Substitutions in a minibinder against a Clostridium DUF3783 protein

The target was a DUF3783 domain-containing protein from Clostridium.

Target sequence: MSSKSKILFYGFSTTDLKSLDIKYDMVNINEQMEDMIIKDILELNTNENIDKDKKEKIILFSNLEDKDLNNIIPIVRKHLGKEPILAVVTPISINWTFSDLKKELIRERDYFSSLQAGKGKNNE

Starting binder sequence: NDYPYLSIRALIELQDQGVFVGRKSLFRLIMEQYEELKEKGEDTREFIEEIKELMEEYPRLRDILEKVLKKILSQ

Structure prediction before any mutation:
């Protein structure tokens, strides 16, 4: 099986990810990888879950087609909940550091949450 | 290595489902596709009309798509 398609996980514990049995290569992003460019992270082949449970959880989908995304997104939401930020890597963001992409995704989540809730800032 | 990424419409549909892209990433992708059409000498009117249609279909993304149109039409 080609390893072009990958899913990156940030902020999950080993227990969180243990129940997720999927066919895609998985890479865990830890604190030491935050300044790495996404393209370089995608070249890693690690499955270690050495991070502790974090408030901000992120899942990145890389090089998955529409059909595969439609299949995997419900699975991920069922097993890991609706709290994690789900995002896709693009030809633009693949050249960003994870730190920069994380900041952008958090701002994006907060913006849309603000539009729906009318401004609920008391817990994020 | 030169594999197709998701289309602009697919990315916008994902964002409406709560699967994000990064707002700067989306803006840059749309602008790059527009510039590619111009460089090839292809008709950009259909592309612009699709952006307008997406603005109506996905109001939560109107601000990004308006920025795209303003940039395109100011050229």
């Amino acid at each position: 099986m080609s390893s072009k398609s990958k899913i990156l996980f940030y902020g999950f514990s080993t227990t969180d990810l243990k129940s997720l049995d999927i066919k895609y290569d998985m890479v865990n992003i830890n604190e030491q990888m935050e300044d790495m460019i996404i393209k370089d992270i995608l070249e890693l082949n690690t499955n270690e879950n050495i991070d502790k449970d974090k408030k901000e959880k992120i899942i990145l989908f890389s090089n998955l087609e529409d059909k595969d995304l439609n299949n995997i997104i419900p699975i991920v939401r069922k097993h890991l909940g609706k709290e994690p930020i789900l995002a896709v890597v693009t030809p633009i963001s693949i050249n960003w550091t994870f730190s920069d992409l994380k900041k952008e995704l958090i701002r994006e989540r907060d913006y849309f949450s603000s539009l729906q809730a009318g401004k609920g800032k008391n817990n994020e | 290595n030169d594999y197709p990424y998701l289309s602009i419409r697919a990315l916008i549909e994902l964002q409406d489902q709560g699967v994000f892209v990064g707002r700067k990433s989306l803006f840059r992708l749309i602008m790059e596709q527009y510039e590619e059409l111009k460089e090839k000498g292809e008709d950009t009117r259909e592309f612009i009309e699709e952006i307008k249609e997406l603005m109506e279909e996905y109001p939560r993304l109107r601000d990004i798509l308006e920025k795209v149109l303003k940039k395109i039409l100011s050229q």

All structures and binding effects here were computed, and only experiments could confirm them.

1. Y5→H replaced a binder loop tyrosine that lay against target P91. The substitution was predicted to leave the binder about as potent as the baseline, here the starting design, and was not kept. H5 made no consistent target contact, but binder Y3 now rested on P91. The nearby tyrosine may have compensated by offering the proline another aromatic face.

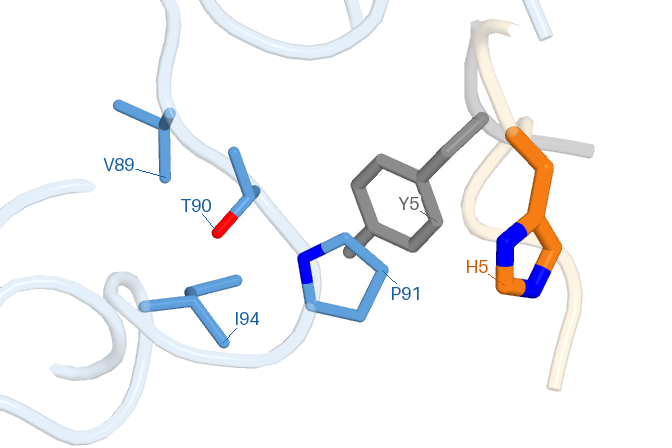
Y5→H is shown with the old side chain in gray, the new one in orange, and target V89, T90, P91 and I94 in blue. Only one of the repeated predictions is pictured each time, with dashes for its possible hydrogen bonds; the description keeps to bonds found in a majority of the models.

2. F20→M changed a binder loop residue that nestled against target I85, E108, R109 and F112 and formed backbone-to-backbone hydrogen bonds with L86 and V88. The variant was expected to bind less avidly than the baseline, so F20 stayed. M20 kept the backbone bonds and touched target A87, L105, E108 and R109, but no longer I85 or F112. A flexible methionine probably filled this site less well than a flat aromatic ring.

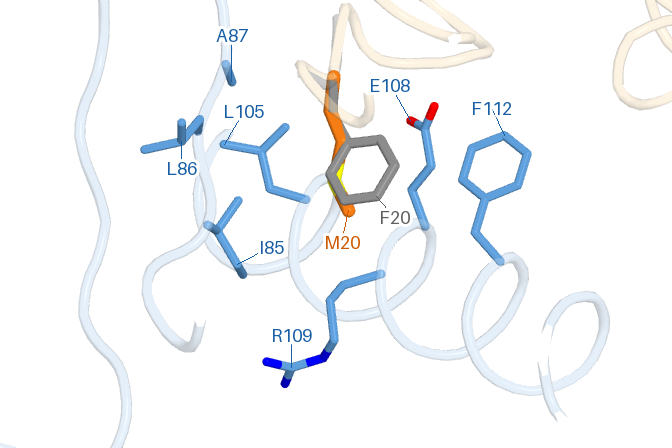
F20→M is shown among target I85, L86, A87, L105, E108, R109 and F112.

3. Y3→K put a positive charge at a binder loop position that only grazed target N63. With lysine present, the binder's modelled hold was about the same, and the baseline was retained. K3 found no lasting partner on the target. The tyrosine apparently contributed little in this baseline, leaving little to lose.

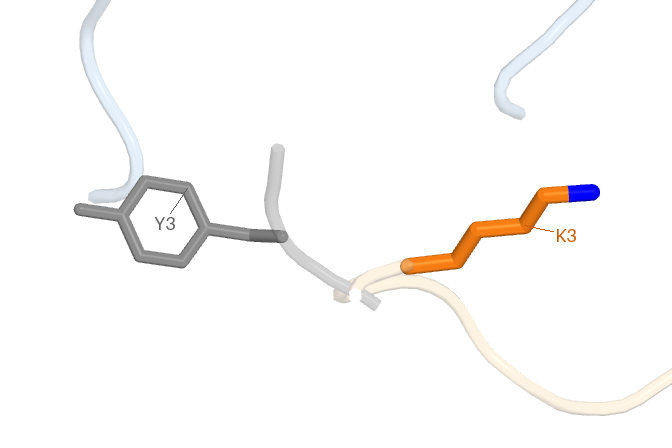
Y3→K is shown with the old binder laid onto the new pose and no target residue near enough to draw.

4. G18→W added a large ring to a binder loop glycine whose backbone hydrogen-bonded to target R77. This was predicted to render the binder far less potent, and it was discarded. The variant could not be placed reliably on the target, so its contacts were unknown. Glycine takes little room and allows backbone angles that other residues resist, and the loop may have needed either property.

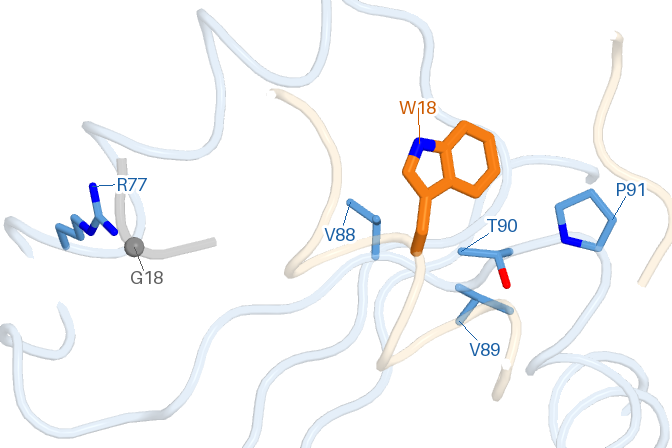
G18→W is laid onto the earlier design's pose, with target R77, V88, V89, T90 and P91.

5. L61→Q introduced a polar amide at a binder loop position that brushed target F112. The variant was computed to bind far less avidly than the baseline and was dropped. Q61 had no stable target contact, and binder Q15 lost its hydrogen bond to target E108. So large a penalty from so marginal a contact suggested an indirect role, perhaps hydrophobic support for the binder's own fold.

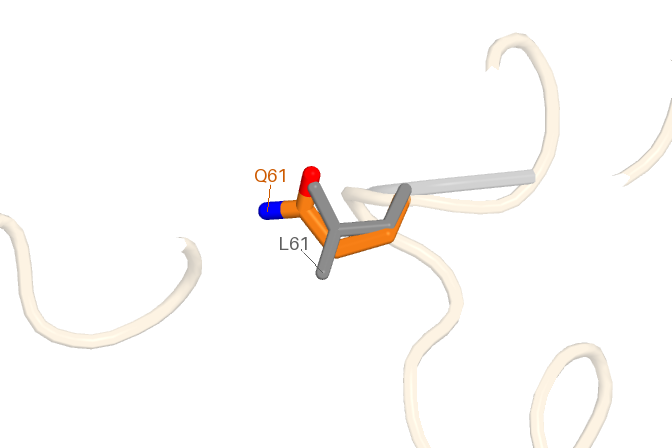
L61→Q is shown with the old binder laid onto the new pose and no target residue within drawing range.

6. S25→E lengthened a residue in the binder's second helix that hydrogen-bonded to target T90 and lay against I92 and W96. With glutamate there, the binder's predicted hold tightened, and this variant became the baseline. E25 kept the T90 bond, packed against T90 and I92, and added a hydrogen bond to the backbone of target S93. Elsewhere, binder L14 met target L69, binder V19 met target F61, and binder R23 formed a salt bridge with target E108. Binder K24 lost contact with target W96 and E104, but also left the vicinity of the similarly charged R107. Glutamate's longer reach, together with this resettling of the interface, probably accounted for the gain.

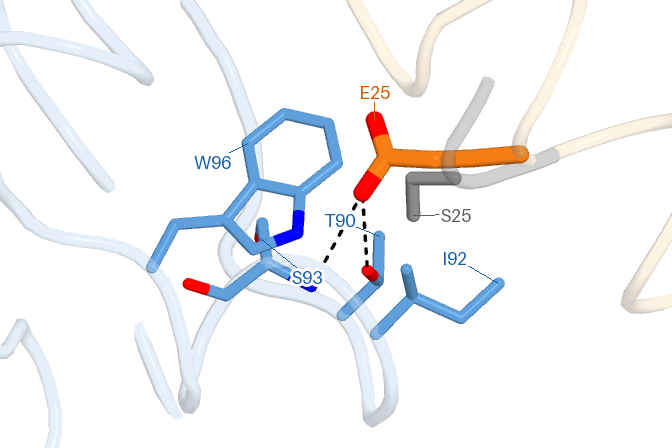
S25→E is shown beside target T90, I92, S93 and W96.

7. V19→P altered a binder loop residue seated in a hydrophobic patch formed by target F61, I73, L86 and A87. The substitution was expected to make the binder far less potent than the new baseline, and valine was retained. No trustworthy bound arrangement emerged. Proline restricts the backbone and lacks an amide hydrogen, so it may have distorted the stretch where binder F20 paired with the target's strand.

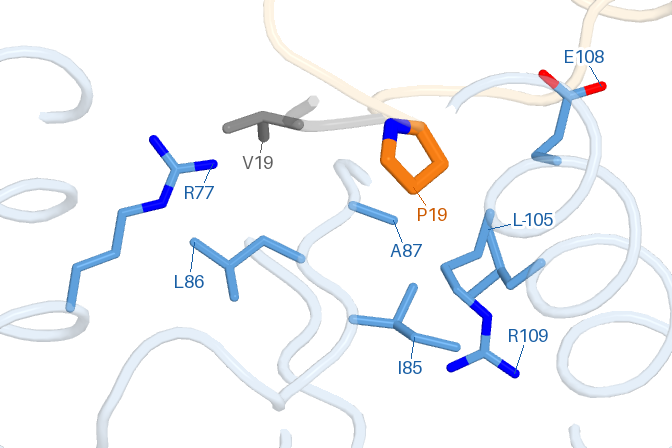
V19→P is laid onto the earlier design's pose, with target R77, I85, L86, A87, L105, E108 and R109.

8. V19→I added a single carbon to the same binder valine, which touched target F61, I73, L86 and A87. This variant was predicted to bind far less avidly than the baseline and was set aside. I19 still met I73, L86 and A87, but not F61. Binder Q17 lost its backbone hydrogen bond to target R77, while binder F20 traded target I85 and R109 for L105. Together with the proline result, this suggested a closely fitted site where hydrophobicity alone was insufficient and a change of shape disturbed the neighbours.

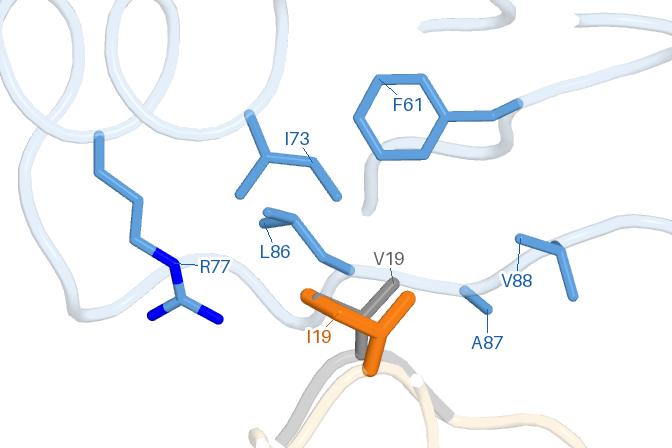
V19→I is shown among target F61, I73, R77, L86, A87 and V88.

9. L29→Q replaced a leucine in the binder's second helix that leaned on target I92. With glutamine in place, the computed hold loosened greatly, so L29 stayed. Q29 only skimmed target P91. Binder P4 gained contact with target E65 and binder F20 with target L105, but binder L14, V19 and F20 parted from target L69, F61 and I85, respectively. A polar amide was probably a poor partner for isoleucine, and losing that support may have shifted the binder.

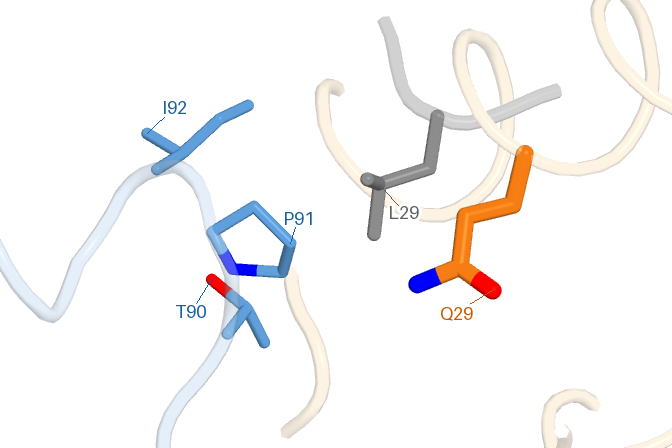
L29→Q is shown near target T90, P91 and I92.

10. D16→F exchanged an aspartate in the binder's first helix, in glancing contact with target F112, for an aromatic residue. The substitution was modelled as making the binder far less potent and was rejected. The variant had no dependable placement, so contacts could not explain the result. Its ring may have crowded the interface, or the aspartate may have helped organize nearby binder residues.

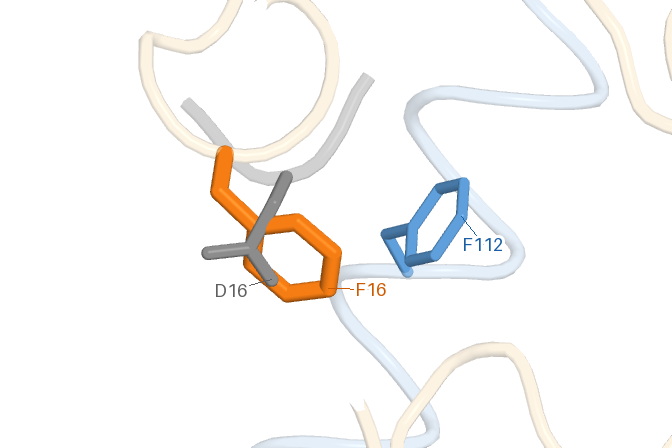
D16→F is shown with target F112.

11. G18→F changed the binder loop glycine, which in this baseline lightly touched target R77, L86 and F112. The variant was expected to bind far less avidly, and glycine was kept. As with tryptophan, the bound position remained uncertain. Both results fitted a need for small size or backbone freedom, although only bulky replacements had been tested.

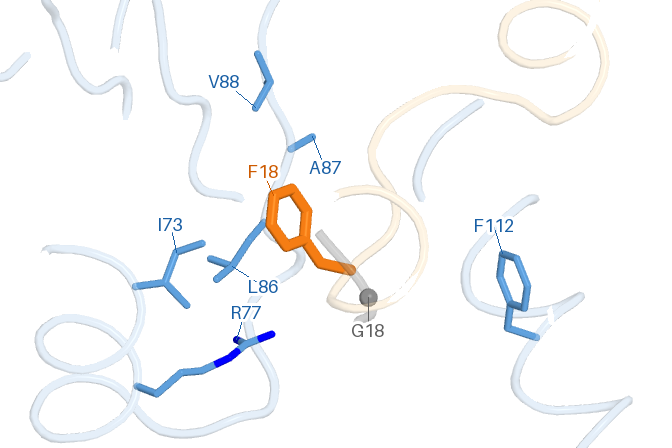
G18→F is shown among target I73, R77, L86, A87, V88 and F112.

12. Q15→M removed an amide in the binder's first helix that hydrogen-bonded to target E108. With methionine present, the predicted hold weakened sharply, and the baseline stood. M15 made no persistent target contact. Binder R23 lost both its backbone hydrogen bond and its salt bridge to E108, and binder V19 left target F61. Binder F20 gained target L105, while binder E13 sat close to target D66, another negative charge. Methionine is similar in size to glutamine but its side chain cannot donate a hydrogen bond, which probably undermined the polar network around E108.

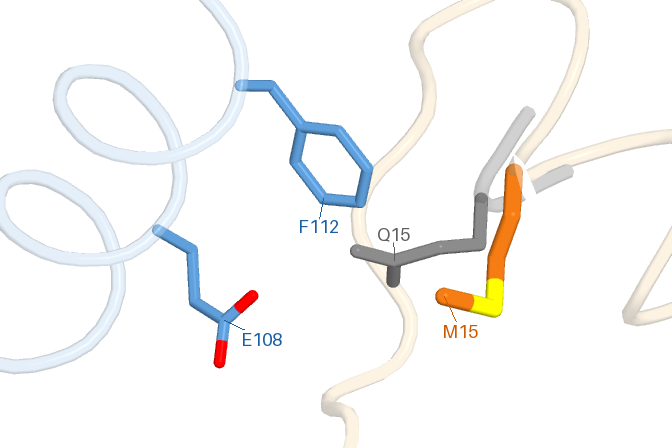
Q15→M is shown beside target E108 and F112.

13. D16→S placed a small, neutral side chain at the binder position that just reached target F112. This was computed to render the binder far less potent, and it was not adopted. S16 had no regular target contact. The hydrogen bonds from binder Q15 and the R23 backbone to target E108 disappeared, as did the contact between binder V19 and target F61. Because serine and phenylalanine both fared badly, bulk could not be the whole explanation, and a structural role for the aspartate seemed more likely.

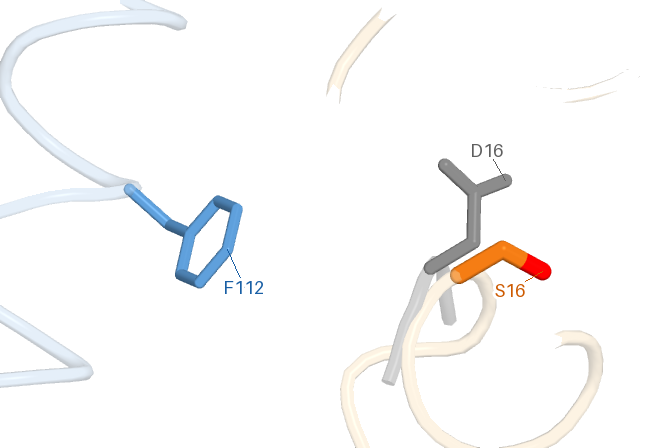
D16→S is shown with target F112.

14. V21→Y enlarged a binder loop residue that rested against target V88. The variant was predicted to bind far less avidly than the baseline and was discarded. No convincing complex was obtained. Tyrosine may have been too large to sit beside the backbone pairing made by binder F20.

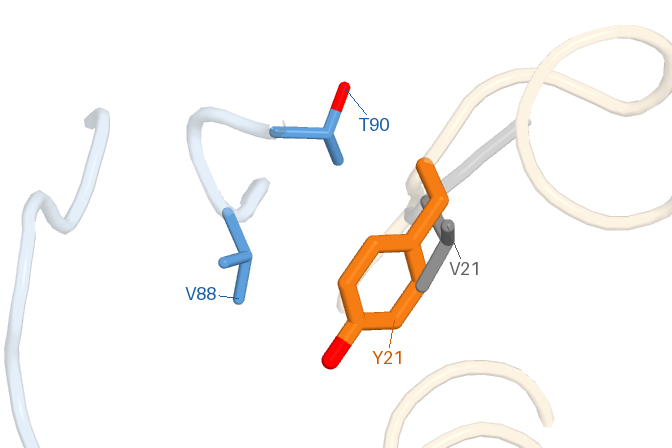
V21→Y is shown near target V88 and T90.

15. L11→Y changed a residue in the binder's first helix that had no sustained contact with the target. With tyrosine there, the modelled hold tightened, and this variant, which also carried E25, became the baseline. Y11 only brushed target T90 and P91. Binder Y3 gained a hydrogen bond to the backbone of target N63, and binder L14 reached target V88, while binder L6 withdrew from target E65, D66 and L69. The ring's own light contacts hardly explained the gain, which may have come from a change in how the binder was seated.

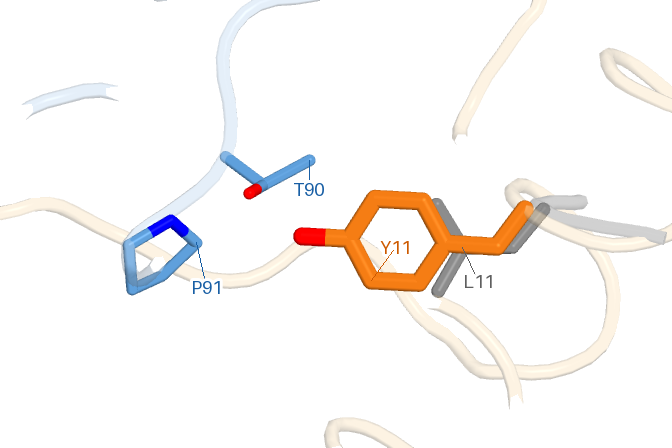
L11→Y is shown beside target T90 and P91.

16. A10→R put a long, positive side chain in the binder's first helix, where alanine had made faint contact with target D66. The substitution was predicted to leave the binder far less potent than the baseline and was not kept. R10 lay against D66, formed a salt bridge with it and hydrogen-bonded to target N70. Binder Y11 gained contact with target V88, and binder E25 with T90 and S93, while binder R60 lost its hydrogen bond to target Q116. These mostly favorable-looking changes did not explain the result. One possibility was that the new salt bridge failed to repay the cost of stripping water from the charges and immobilizing arginine.

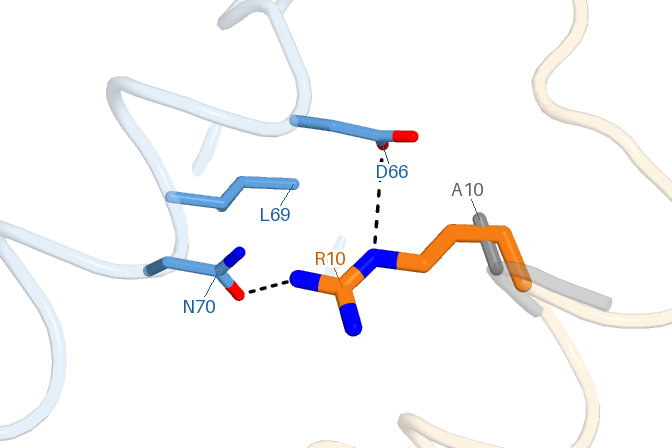
A10→R is shown near target D66, L69 and N70.

The best design overall was variant 15, which combined S25→E and L11→Y. It was predicted to bind better than the starting design, and its interface was modelled with confidence.

Final binder sequence: NDYPYLSIRAYIELQDQGVFVGRKELFRLIMEQYEELKEKGEDTREFIEEIKELMEEYPRLRDILEKVLKKILSQ

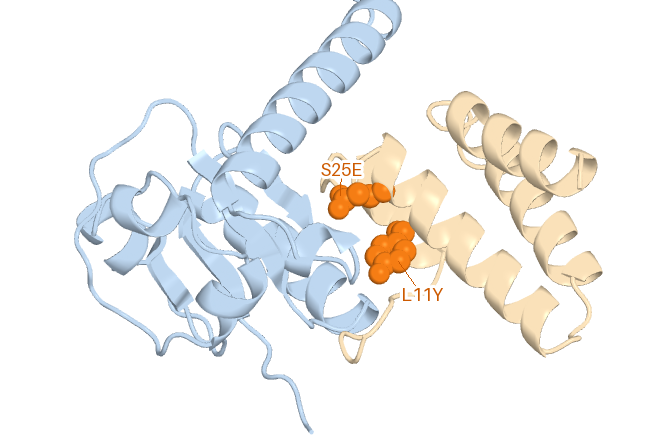
The whole final complex is shown with the target in pale blue, the binder in pale orange, and the side chains changed by L11→Y and S25→E as orange spheres.

The predictions favored a binder with a closely fitted loop along the target strand from I85 to V88. That meant glycine at binder position 18, valine at 19 against target F61 and I73, phenylalanine at 20 against target I85 and F112 with its backbone paired to the strand, and a compact valine at 21. Beside this loop, target E108 was best served by a hydrogen bond donor at binder Q15 and a positive partner at binder R23.

Along the target's T90 to W96 segment, the predictions favored glutamate at binder position 25, reaching the S93 backbone, a hydrophobic leucine at 29, and tyrosine over leucine at 11. Binder positions 3 and 5 each tolerated a substitution in the starting design, although Y3 was extensively engaged in the final complex and might no longer be so forgiving. The changes to avoid were added bulk or proline in the central loop, loss of the F20 ring or Q15 amide, and a polar replacement for L29. Binder A10, D16 and L61 were also best left alone despite their slight contacts: lying at the edge of the interface did not make a residue safe to replace, even when the replacement gained a salt bridge.